# Fitting a nanobody to a basic surface of a RepL-domain protein

Lysine and arginine pose a double problem for a binder: their charged tips need water or polar partners, while their long stems can pack against nonpolar groups. This site, on a plasmid replication protein RepL domain-containing protein from *Clostridium perfringens*, mixed such residues with hydrophobic ones across helices, strands and loops.

Target sequence: MDKNIKLSREELHVINRNIKSVQMKFRAISVFEFIKCEIIKNNGILKMTIKDINDLYKDKYYKFSYSVMRRIIDELIKLNLIKVIICENKRAFCLGKYN

Starting nanobody: EVQLVESGGGLVQPGGSLRLSCAASGFTFSIYHMSWVRQAPGKGLEWIGRIYDDDYTDYNPSLKSLVTISRDNSKNTLYLQMNSLRAEDTATYYCAREKLIVTGSSPGNIEAMDYWGQGTTVTVSS

All structures and binding effects described here were computed, not measured. Numbering runs sequentially along each chain rather than by an antibody scheme.

Initially, the nanobody's CDR1 loop lay against target I86 and N89 through R91, CDR2 met T49, K51, Y66, R70 and R91, and CDR3 reached V84, I86 and R91. Each variant was compared with the template, the best design up to that point.

## 1. H33D

H33D in CDR1 was predicted to be deleterious. The histidine had rested against target R91, whereas the aspartate variant could not be placed reliably. A nearby arginine was evidently not enough to make an acid suitable here.

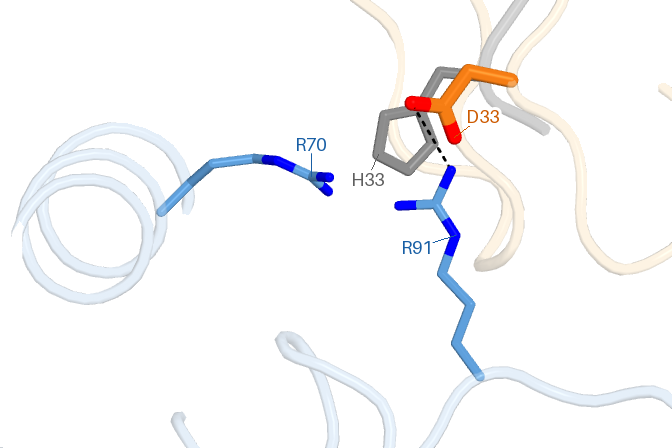
H33D beside target R70 and R91, with the old side chain in gray, the new one in orange and target residues in blue. Dashes in these pictures mark polar contacts in a single prediction; the description keeps to bonds found in a majority of the models.

## 2. D54S

D54S in CDR2 underperformed in silico. The aspartate had contacted target T49, K51 and Y66, hydrogen-bonding to Y66 and the K51 backbone. No dependable pose emerged with serine, which may lack the reach and charge to sustain those bonds.

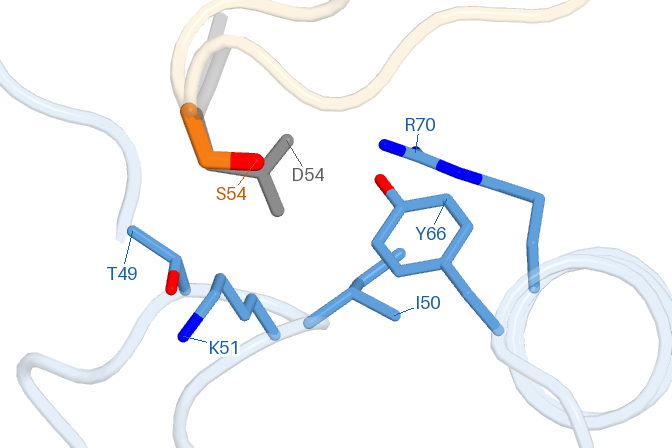
D54S laid onto the template's pose, with target T49, I50, K51, Y66 and R70.

## 3. Y52Q

The calculation disfavored Y52Q in CDR2. The tyrosine had lain against target Y66 and R70, and with glutamine the binding mode became uncertain. A flat ring probably suited these aromatic and cationic neighbors better than a flexible amide.

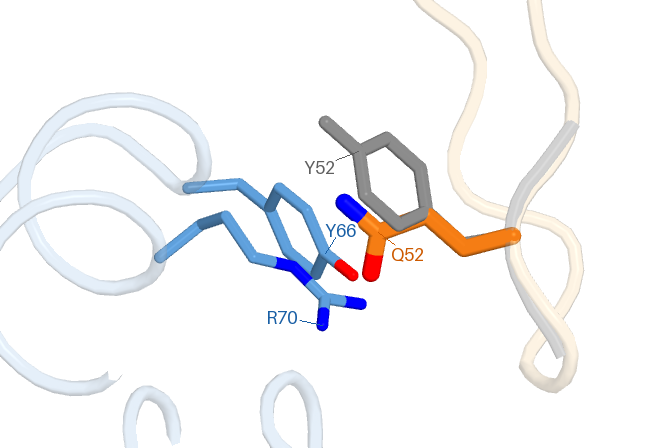
Y52Q laid onto the template's pose, with target Y66 and R70.

## 4. Y52D

Y52D gave a predicted loss. Aspartate offered a charge complementary to target R70 but removed the ring that had met R70 and Y66, and no convincing complex resulted. As with glutamine, the missing aromatic surface was a plausible cause.

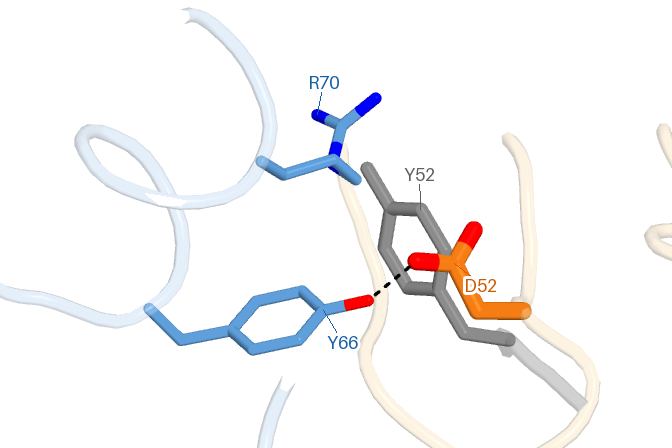
Y52D beside target Y66 and R70.

## 5. T28D

T28D in CDR1 was predicted to weaken binding. Threonine had touched N89 in a target loop, while the variant's placement was unresolved. That contact alone did not explain the loss.

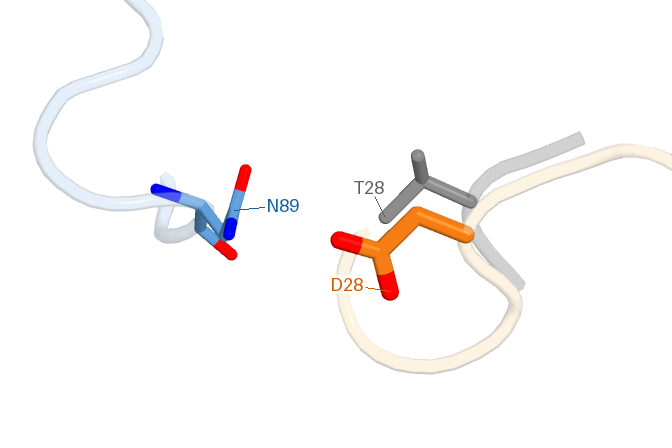
T28D beside target N89.

## 6. S30L

S30L in CDR1 underperformed in silico. Serine had hydrogen-bonded to the backbone of target N89. Leucine is bulkier and has no hydroxyl, and either feature might explain why the variant lacked a reliable pose.

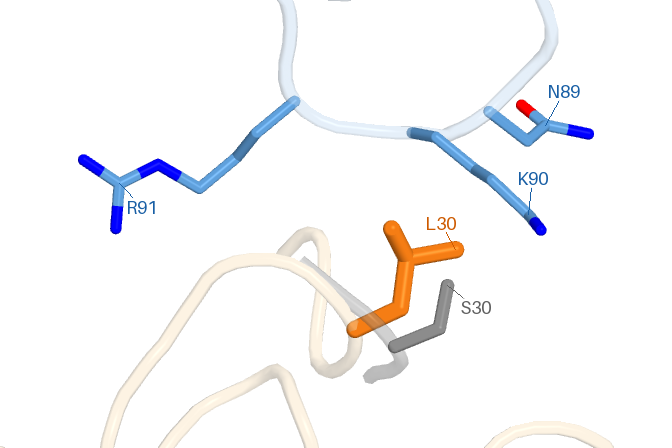
S30L near target N89, K90 and R91.

## 7. T57A

T57A in CDR2 was predicted to be beneficial and entered the template. Neither threonine nor alanine touched the target consistently, although binder T103 in CDR3 gained contact with target I77. The effect was presumably indirect, and the contacts did not reveal its mechanism.

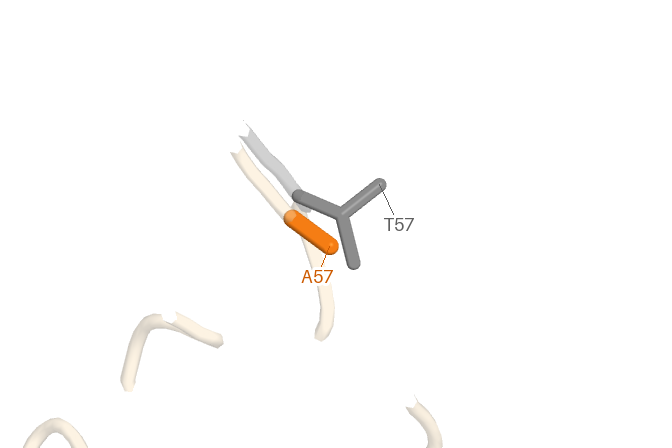
T57A, with no target residue close enough to be drawn.

## 8. D54E

D54E was predicted to be neutral and was not retained. Glutamate preserved the hydrogen bonds to target Y66 and the K51 backbone, adding packing and a backbone hydrogen bond at I50 and a salt bridge to R70. Binder D53 also paired with target R91, and binder Y56 met target S67.

In CDR1, however, T28 and I31 lost contact with target N89, and H33 with target R91. Gains in one loop appeared to be offset in another.

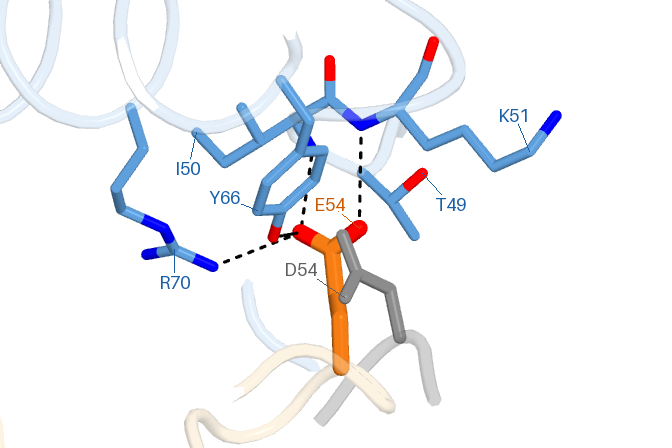
D54E among target T49, I50, K51, Y66 and R70.

## 9. G104T

G104T in CDR3 produced a predicted gain and joined T57A in the template. Glycine had made no persistent contact. Threonine lay against target R70 and hydrogen-bonded to R70 and D74, while its backbone also bonded to D74, probably anchoring the loop to this helix.

The backbone hydrogen bond to target R91 passed from binder L100 to I101. Binder D54 and V102 gained contact with target K51 and I77, respectively, while binder H33 and I101 lost their packing against target R91 and V84.

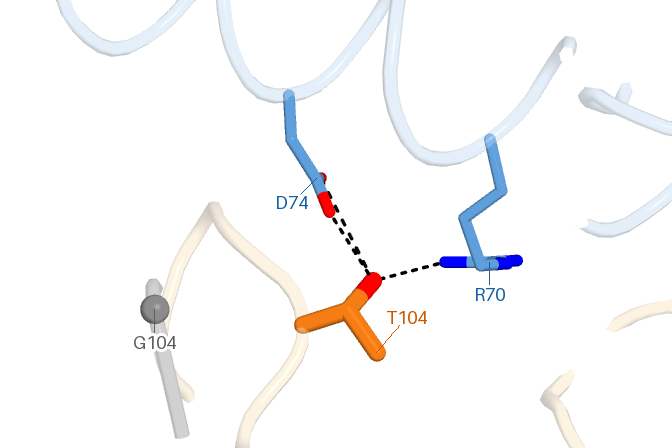
G104T beside target R70 and D74, with the old binder laid onto the new pose.

## 10. Y56S

Y56S in CDR2 was predicted to be strongly deleterious. The tyrosine had leaned against target Y66, and the serine variant had no well-defined pose. Keeping a hydroxyl apparently could not compensate for removing the ring.

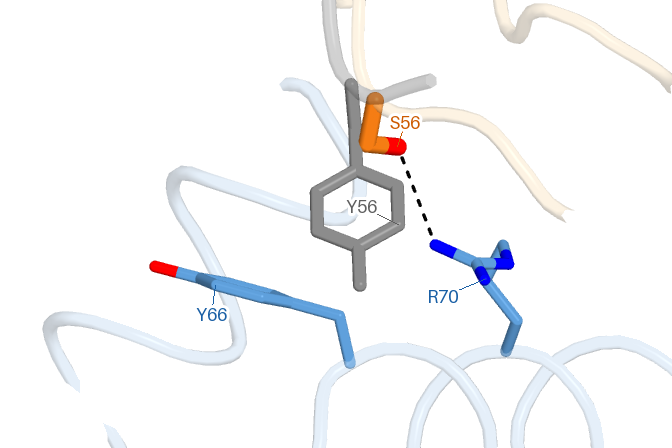
Y56S near target Y66 and R70.

## 11. I31S

I31S in CDR1 caused a large predicted loss. Isoleucine had nestled against target I86, N89 and K90, with its backbone hydrogen-bonded to R91. The variant could not be positioned with confidence, perhaps because small, polar serine left that space poorly filled.

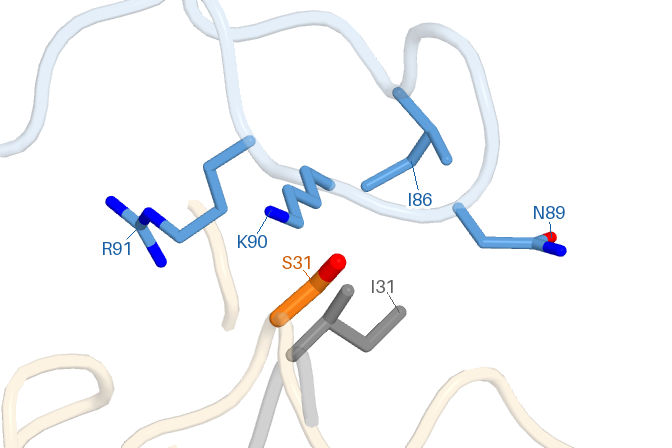
I31S among target I86, N89, K90 and R91.

## 12. D54E

On the T57A/G104T template, D54E was disfavored by the calculation. Glutamate again added contacts with target I50, but this time aspartate already had the salt bridge to target R70.

Binder Y56, L100 and T104 gained packing against target S67, I86 and K78, respectively. However, binder S30 and I101 lost their hydrogen bonds to target N89 and R91, and binder Y52 parted from target Y66. The longer acid, previously neutral, seemingly had less to offer in this context while still disturbing other contacts.

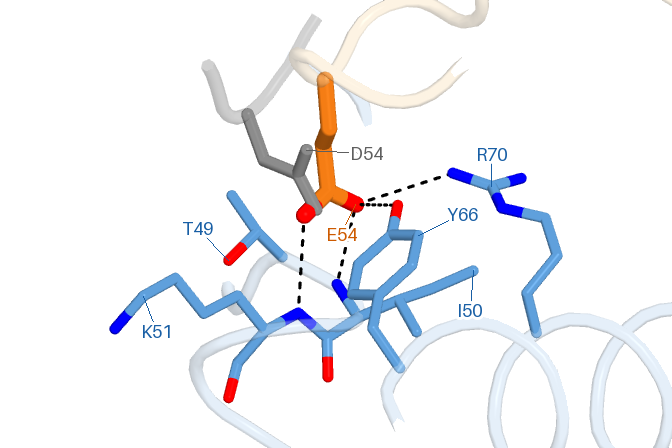
D54E with target T49, I50, K51, Y66 and R70.

## 13. Y56L

Y56L markedly underperformed in silico. No trustworthy pose showed leucine taking over the tyrosine's contact with target Y66. Together with the serine result, this suggested a need for the ring's size or shape beyond simple hydrophobicity.

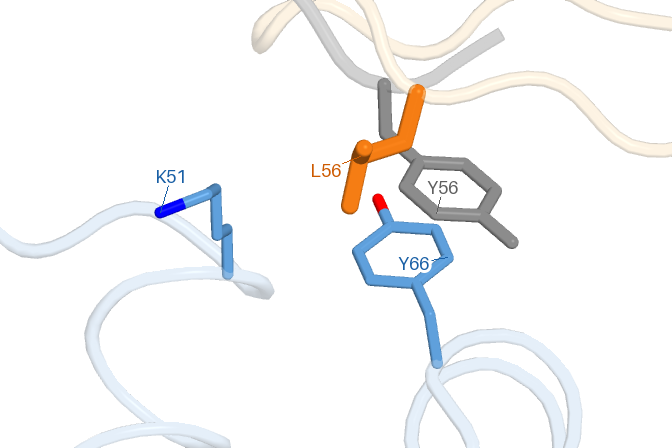
Y56L near target K51 and Y66.

## 14. D54L

D54L was predicted to weaken binding greatly, and the complex was poorly defined. Leucine resembles aspartate in branching, but its side chain cannot hydrogen-bond to target Y66 and the K51 backbone or pair with R70. Across serine, glutamate and leucine, only the acid preserved a credible pose, pointing to the carboxylate's importance.

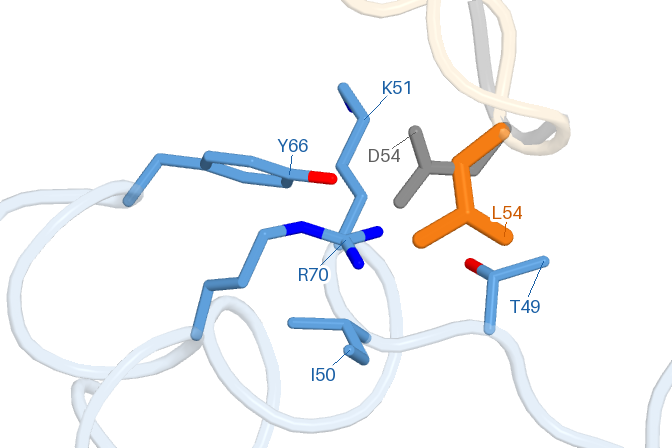
D54L laid onto the template's pose, with target T49, I50, K51, Y66 and R70.

## 15. V102W

V102W in CDR3 outperformed the template in silico and was carried forward. Valine had touched target I77 and V84, whereas tryptophan spread across the strand residues V84, I86 and R91. The broad indole plausibly covered enough aliphatic and arginine surface to outweigh the loss of binder I101's backbone hydrogen bond to target R91.

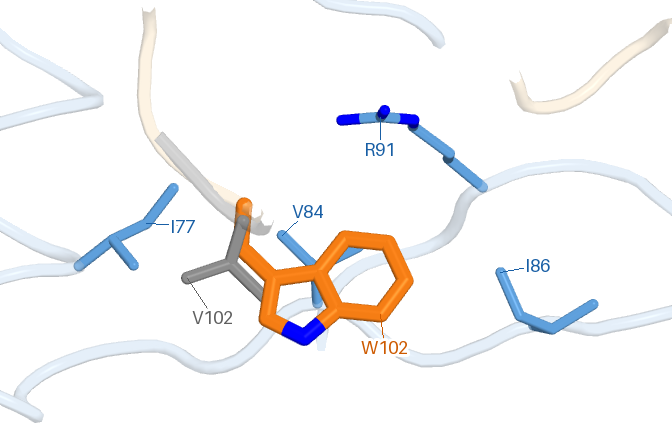
V102W among target I77, V84, I86 and R91.

## 16. I31M

The calculation strongly disfavored I31M. Isoleucine had fitted against target I86 and K90, with its backbone bonded to R91, while methionine left the placement uncertain. Since polar serine and flexible, nonpolar methionine both fared badly, isoleucine's branched shape probably mattered.

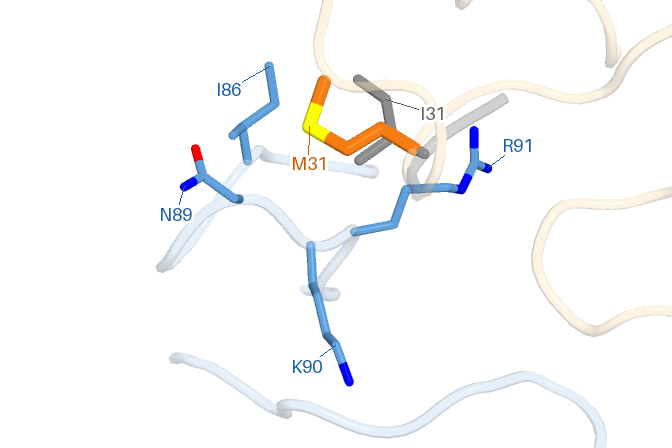
I31M among target I86, N89, K90 and R91.

## 17. H33P

H33P brought a large predicted loss and no reliable pose. Histidine had only grazed target R70 and R91 in this template, so direct contacts explained little. Proline restricts the backbone, and both it and aspartate may have upset a role of histidine in supporting the binding loops.

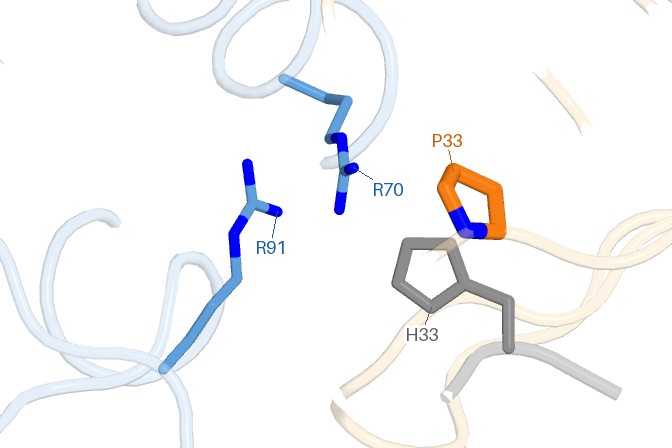
H33P near target R70 and R91.

## What this target wants from a binder

The best design was T57A/G104T/V102W, which far outperformed the starting nanobody in silico and had a confidently predicted interface.

Final sequence: EVQLVESGGGLVQPGGSLRLSCAASGFTFSIYHMSWVRQAPGKGLEWIGRIYDDDYADYNPSLKSLVTISRDNSKNTLYLQMNSLRAEDTATYYCAREKLIWTTSSPGNIEAMDYWGQGTTVTVSS

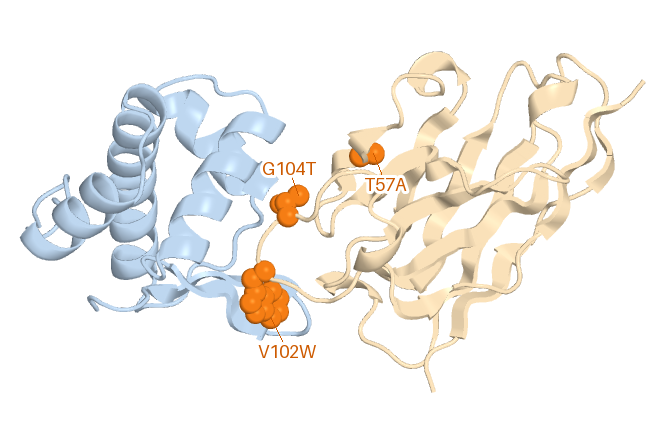
The final complex, with the target in pale blue, the binder in pale orange and side chains that differ from the start as orange spheres.

In CDR2, the predictions favored acids flanked by aromatic rings. Binder D54 hydrogen-bonded to target Y66 and the K51 backbone and paired with R70, while binder D53, never varied, paired with target R70 and R91. Binder Y52 and Y56 supplied rings against target Y66.

In CDR1, they favored branched, hydrophobic I31 against target I86 and K90, with small, polar T28 and S30 beside target N89. In CDR3, they favored a broad aromatic at 102 over target V84, I86 and R91, and a threonine at 104 bonding to target R70 and D74. Between these, binder T103 rested against target D74, I77 and K78. Binder A57 and H33 were preferred despite little or no direct contact.

The calculations argued against removing the CDR2 rings, reshaping binder I31, replacing H33, placing leucine at 30 or removing the acid at 54, where even glutamate was neutral at best. Although the site was rich in basic residues, new aspartates at binder positions 28, 33 and 52 were all disfavored, suggesting that charge helped only where the geometry suited it.